Designing an antibody Fv against a TrmB N-terminal domain-containing protein

The target is a transcription regulator TrmB N-terminal domain-containing protein from Natrialbaceae, possibly a single domain of it: MASQSPQGIDVSIPAGLDSAQAKLVYLYVAASGTATPERLCDDLSVKKGTVLSITSTLRDRGHLERTDSGFRLA

The starting Fv, numbered sequentially along each chain, is: VH: QVQLVQSGSEVKKPGASVTVSCKASGYTFTDRQIHWVRQAPGQGLEWIGWITPRVGMFNYGQKFEDRVSMTRETSISTAYMELRSLRSDDTAVYYCLTVDSPDGYGSAYWGQGTLVTVSS VL: DIQMTQSPSTLSASVGDRVTITCRASQTINNYLAWYQQKPGKAPNILIYKASNLANGVPARFSGGGSGTEFTLTISGLQPDDFATYYCQQHGSLLWTFGQGTKVEIK

All structures here are modeled, and every effect on binding is a prediction drawn from them, not a measurement.

Explain what VH N59->Y/P102->Q does to binding. It enhances predicted binding, and this candidate becomes the template for further swaps. VH P102 only rests against target D42, whereas glutamine hydrogen-bonds to D42 through the backbone and to S45 as well. VH N59 grazes target A2, and the tyrosine instead brushes A20 and L24. The new polar contacts are a plausible cause, but the paired swaps cannot be credited separately.

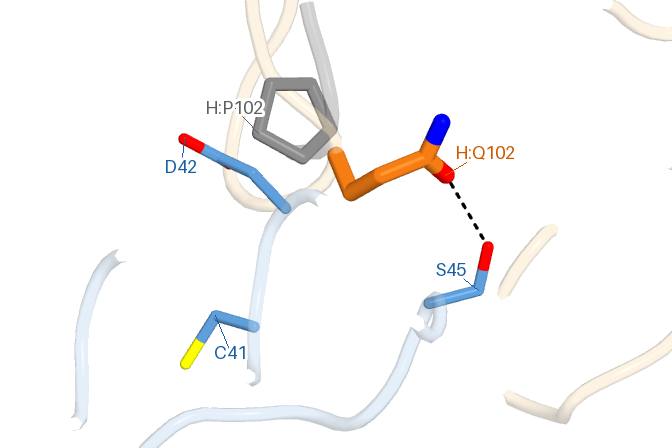
VH P102->Q beside target C41, D42 and S45, with the old side chain gray, the new one orange and the target's residues blue. Each close-up shows one of several predicted models, with close polar atoms joined by dashes; the text follows the consensus of the predictions, so the two can differ.

After VH V99->T/VL L94->F, does the Fv bind more or less avidly than the template? More avidly, the model suggests, and both swaps are kept. Neither residue at VH 99 holds a contact with the target. In CDR-L3, phenylalanine keeps leucine's contacts with target A20, Q21 and L24 and also reaches S45, with a hydrogen bond between their backbones. VH Y60 gains a backbone hydrogen bond to target Q4. The larger ring may fill this site better, though the pair does not isolate it.

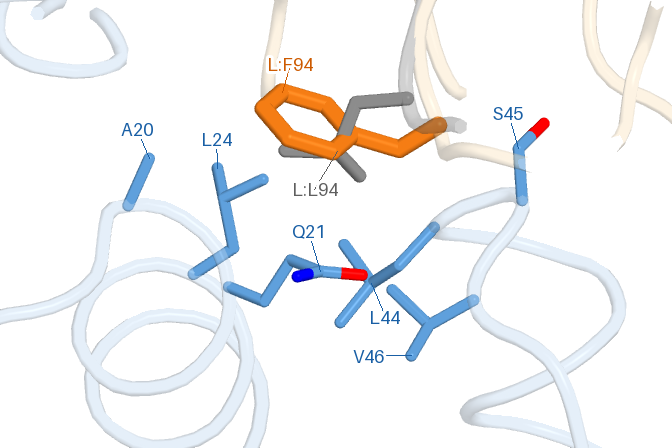
VL L94->F among target A20, Q21, L24 and S45.

Say we engineer VH S101->N into the template. Gain, loss, or no real change? No real change is predicted, so the template stands. This CDR-H3 serine has no lasting target contact, and asparagine only skims D42. Elsewhere, contacts seem merely to be traded: VH F58 gains a backbone hydrogen bond with target Q7, while VH Y60 loses its bond to Q4.

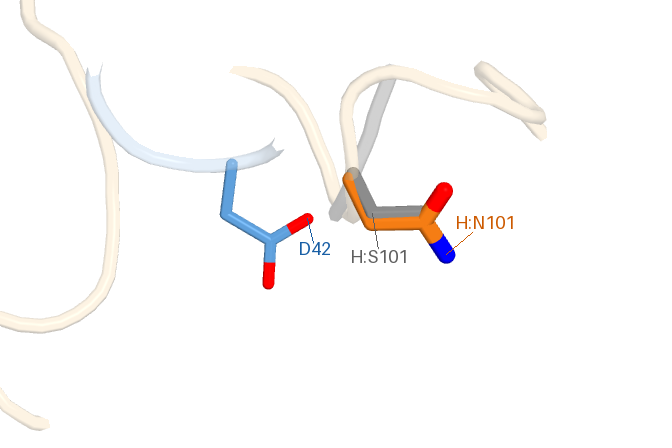
VH S101->N near target D42.

What does VH F58->S do to binding? It enhances computed binding and joins the template. In CDR-H2, the phenylalanine lies against target P6 and Q7, while serine pairs with Q7 backbone to backbone. VH V55 now reaches target I9, and VH Y59 gains S5 and P6 while releasing L24. The previous candidate made the same Q7 bond without benefit, so the likelier explanation is that removing the ring lets the target's N-terminal loop settle against neighboring binder residues.

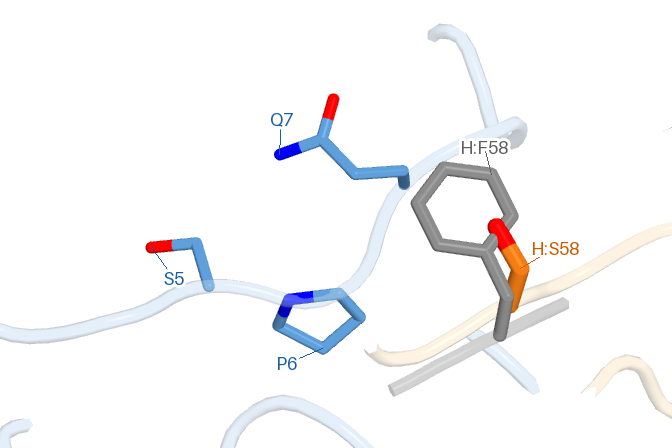
VH F58->S alongside target S5, P6 and Q7.

After VH Y59->F/VL F94->I, is binding more or less avid? Less avid, by prediction, and the template is unchanged. VH F59 touches target Q4, S5, P6 and A20 just as tyrosine does. VL I94 holds A20, Q21 and L24 but gives up the contact and backbone bond with target S45, and VH V55 loses I9. The contacts point toward the VL swap, although the missing tyrosine hydroxyl could also matter.

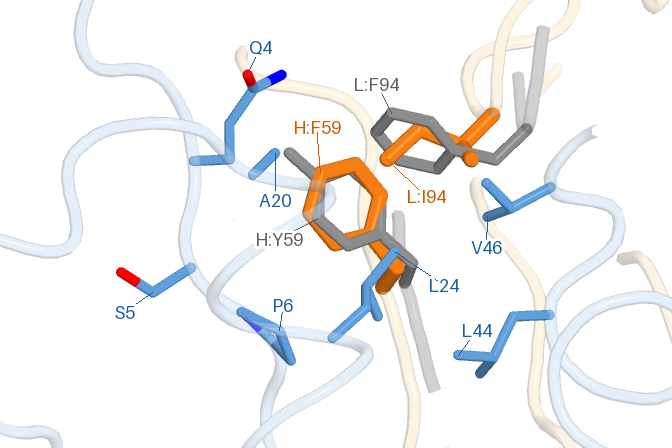
VL F94->I and VH Y59->F with target Q4, S5, P6, A20 and L24.

Suppose we introduce VH Y59->W/S101->N/VL L95->I. Gain, loss, or no real change? A predicted gain, and all three swaps enter the template. VH W59 keeps target Q4, S5, P6 and A20 and adds L24, so its broad ring spans the N-terminal loop and the helix. VH N101 again only skims target D42, and VL 95 makes no steady contact with either side chain. Since VH S101->N was neutral alone, tryptophan is the likeliest contributor, though it is not isolated here.

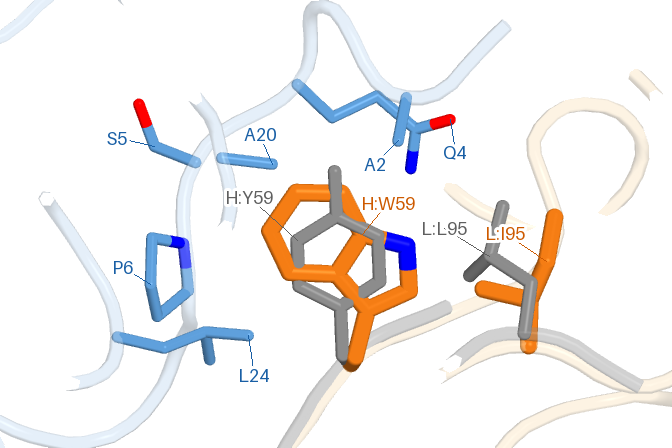
VH Y59->W and VL L95->I, with target Q4, S5, P6, A20 and L24.

Explain how VH S58->F/VL F94->L affects binding. It severely impairs modeled binding, so neither reversion is kept. VH F58 touches target Q4 in place of serine's backbone bond with Q7, and VH W59 loses S5 and P6. VL L94 retains target Q21 and L24 but not A20 or S45. VH T52 also loses its hydrogen bond to the target D43 backbone. Both the N-terminal loop and the helix appear to be held more loosely.

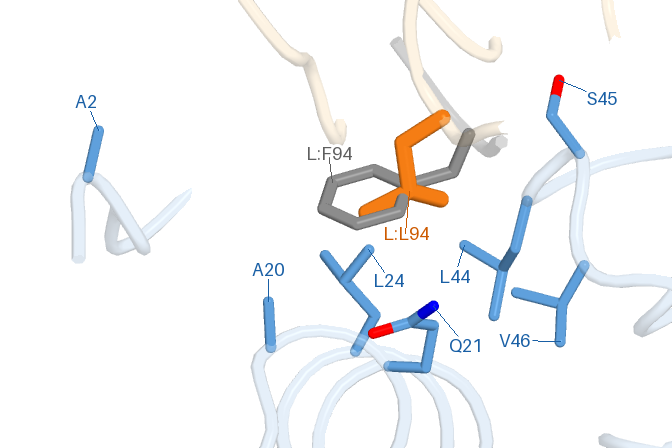
VL F94->L among target A20, Q21, L24 and S45.

With VH R54->E/VL Y32->W/F94->Y, does the Fv bind more or less avidly? Far less avidly, the prediction says, and the template stays. The model cannot place this candidate reliably, so only the old contacts can be read. VH R54 forms a salt bridge with target D43 despite lying near the like-charged R39, VL Y32 leans on K47, and VL F94 covers A20, Q21, L24 and S45. Glutamate could turn the attraction to D43 into repulsion, but any of the swaps may be responsible.

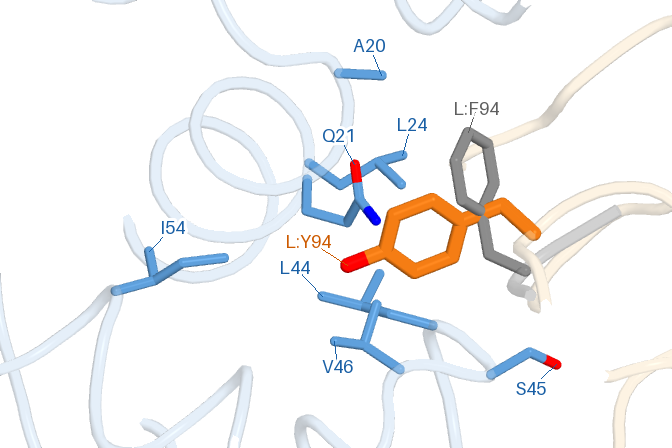
VL F94->Y, laid onto the template's pose, with target A20, Q21, L24 and S45.

Say we build in VL H91->R/F94->R. Gain, loss, or no real change? A large predicted loss, and the candidate is dropped. VL H91 makes a backbone hydrogen bond to target K47, whereas R91 holds no steady contact. VL R94 hydrogen-bonds to target Q21 and the L44 backbone and still touches L24, but leaves A20 and S45. VH W50 also loses target L24. New hydrogen bonds probably cannot pay for placing positive charges near a lysine and a largely nonpolar patch.

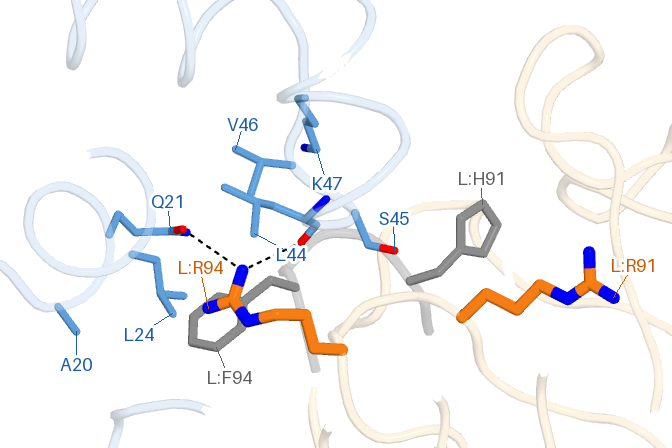
VL F94->R and H91->R with target A20, Q21, L24, L44, S45 and K47.

What does VH W59->N do to binding? It sharply impairs predicted binding, and tryptophan stays. Asparagine touches only target M1, abandoning Q4, S5, P6, A20 and L24. VH V55 and M57 both lose target I9, and VH T52 loses its bond to D43. This lone swap suggests that a large aromatic face here organizes the interface well beyond its own contacts.

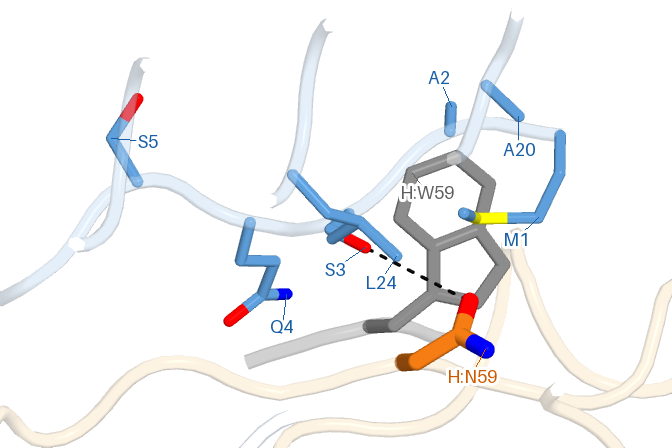
VH W59->N with target M1, Q4, S5, A20 and L24.

After VH S58->T, is the target bound more or less avidly? Less avidly in the model, so serine remains. Threonine keeps the backbone pairing with target Q7 and even adds a hydrogen bond to that residue's backbone, while VH T52 loses its bond to D43. The local contacts do not explain the decline. With phenylalanine also trailing serine, the position may simply have little room.

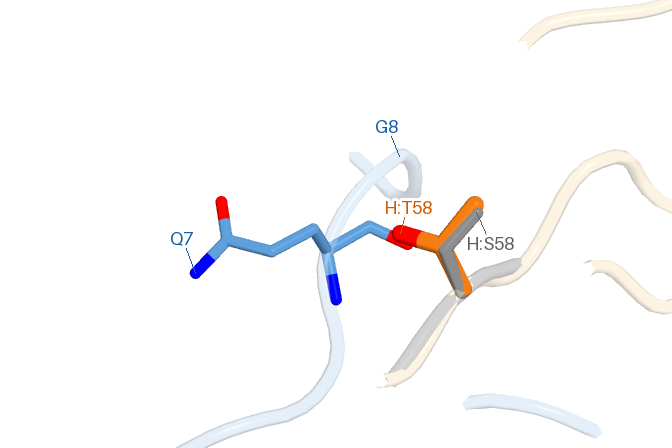
VH S58->T beside target Q7 and G8.

Suppose we make VL H91->L. Gain, loss, or no real change? No real change is computed, and the template keeps histidine. Both residues make the backbone hydrogen bond to target K47, which needs no imidazole ring. Arginine lost that bond in its paired swap, so the tolerance may not extend to a long, positive side chain.

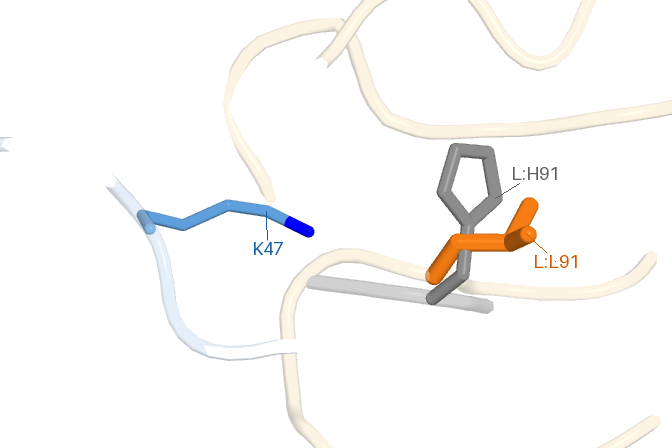
VL H91->L next to target K47.

Explain what VL F94->L does by itself. It impairs predicted binding, so phenylalanine is retained. Leucine still meets target A20, Q21 and L24 but falls short of S45, as isoleucine did. This isolates a benefit of the ring, probably its reach from helix to loop. The decline is milder than when VH S58->F accompanied it, implying that both reversions cost something there.

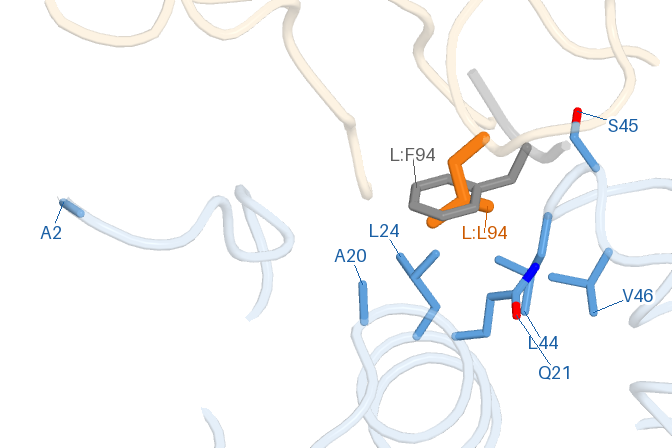
VL F94->L with target A20, Q21, L24 and S45.

After VH V55->E/G56->S, does the Fv bind more or less avidly? Much less avidly, by prediction, and neither swap is kept. VH V55 nestles among target I9, Y28, A31 and S32, with VH G56 lightly touching Q7, G8 and I9. The candidate adopts a different pose, where VH E55 just grazes target G33 and VH S56 has no lasting contact. A charge likely suits this mostly nonpolar site poorly, and losing glycine may strain the loop, but the two effects cannot be separated.

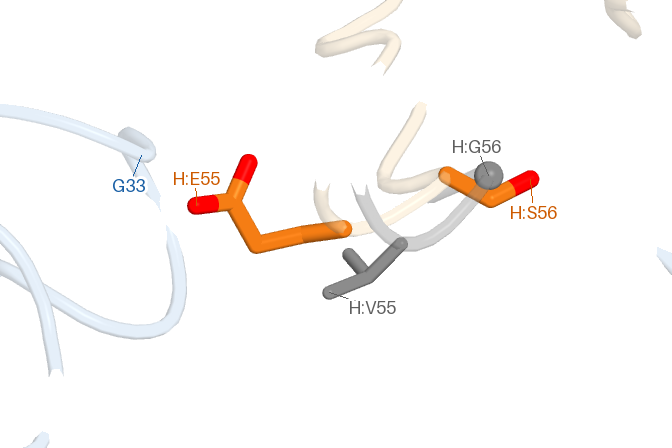
VH V55->E/G56->S near target G33, with the old binder laid onto the new pose.

Say we engineer in VH M57->Y/D103->S. Gain, loss, or no real change? A large loss is predicted, and the template stands. VH M57 lies among target P6, I9, L24, L27 and Y28. Tyrosine keeps I9 and L27, adds A31 and hydrogen-bonds to the L27 backbone, but loses P6, L24 and Y28. VH S103 gives up aspartate's faint contact with target K47. A rigid ring may fit worse than flexible methionine, though the lost negative charge could contribute.

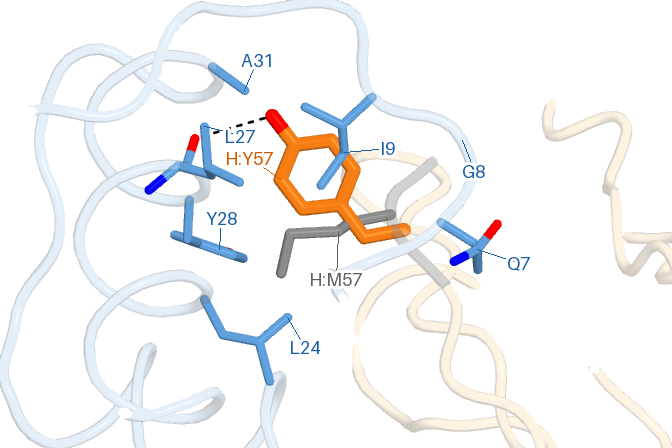
VH M57->Y among target I9, L24, L27, Y28 and A31.

The best design carries VH F58->S/N59->W/V99->T/S101->N/P102->Q and VL L94->F/L95->I. It is predicted to bind far better than the start, with a confidently modeled interface: VH: QVQLVQSGSEVKKPGASVTVSCKASGYTFTDRQIHWVRQAPGQGLEWIGWITPRVGMSWYGQKFEDRVSMTRETSISTAYMELRSLRSDDTAVYYCLTTDNQDGYGSAYWGQGTLVTVSS VL: DIQMTQSPSTLSASVGDRVTITCRASQTINNYLAWYQQKPGKAPNILIYKASNLANGVPARFSGGGSGTEFTLTISGLQPDDFATYYCQQHGSFIWTFGQGTKVEIK

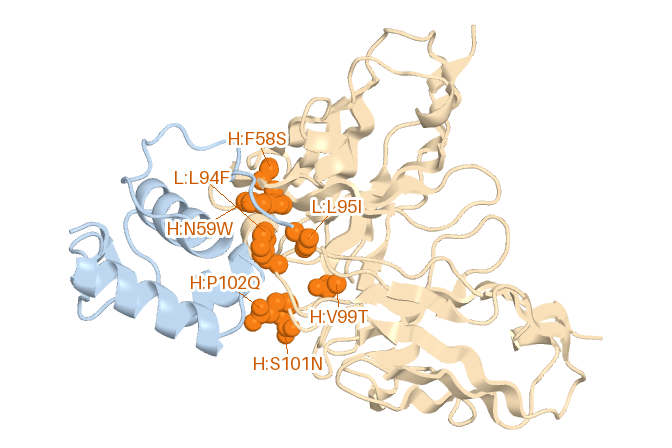
The whole final complex, with the target pale blue, the binder pale orange and the side chains that differ from the start as orange spheres.

Against this target, the predictions favor covering the helical face from A20 to S32 while holding the N-terminal loop beside it. The best-supported choices are tryptophan at VH 59 to bridge those surfaces, a small serine at VH 58 beside target Q7, and phenylalanine at VL 94 to reach from target A20 and L24 to S45. Nonpolar VH W50, V55 and M57 complete the cover. Around target D43 and S45, the favored design uses polar VH Q33 and T52 and the VH R54 salt bridge, while VL Y32 and H91 meet target K47. VL 91 also accepts leucine, and VH 101 takes serine or asparagine.

The predictions disfavor a small polar residue at VH 59, threonine or phenylalanine at VH 58, and leucine at VL 94. On the weaker evidence of combined swaps, they also argue against glutamate at VH 54 or 55, tyrosine at VH 57, and arginine at VL 91 or 94. Extra hydrogen bonds do not appear to compensate for a poorer fit.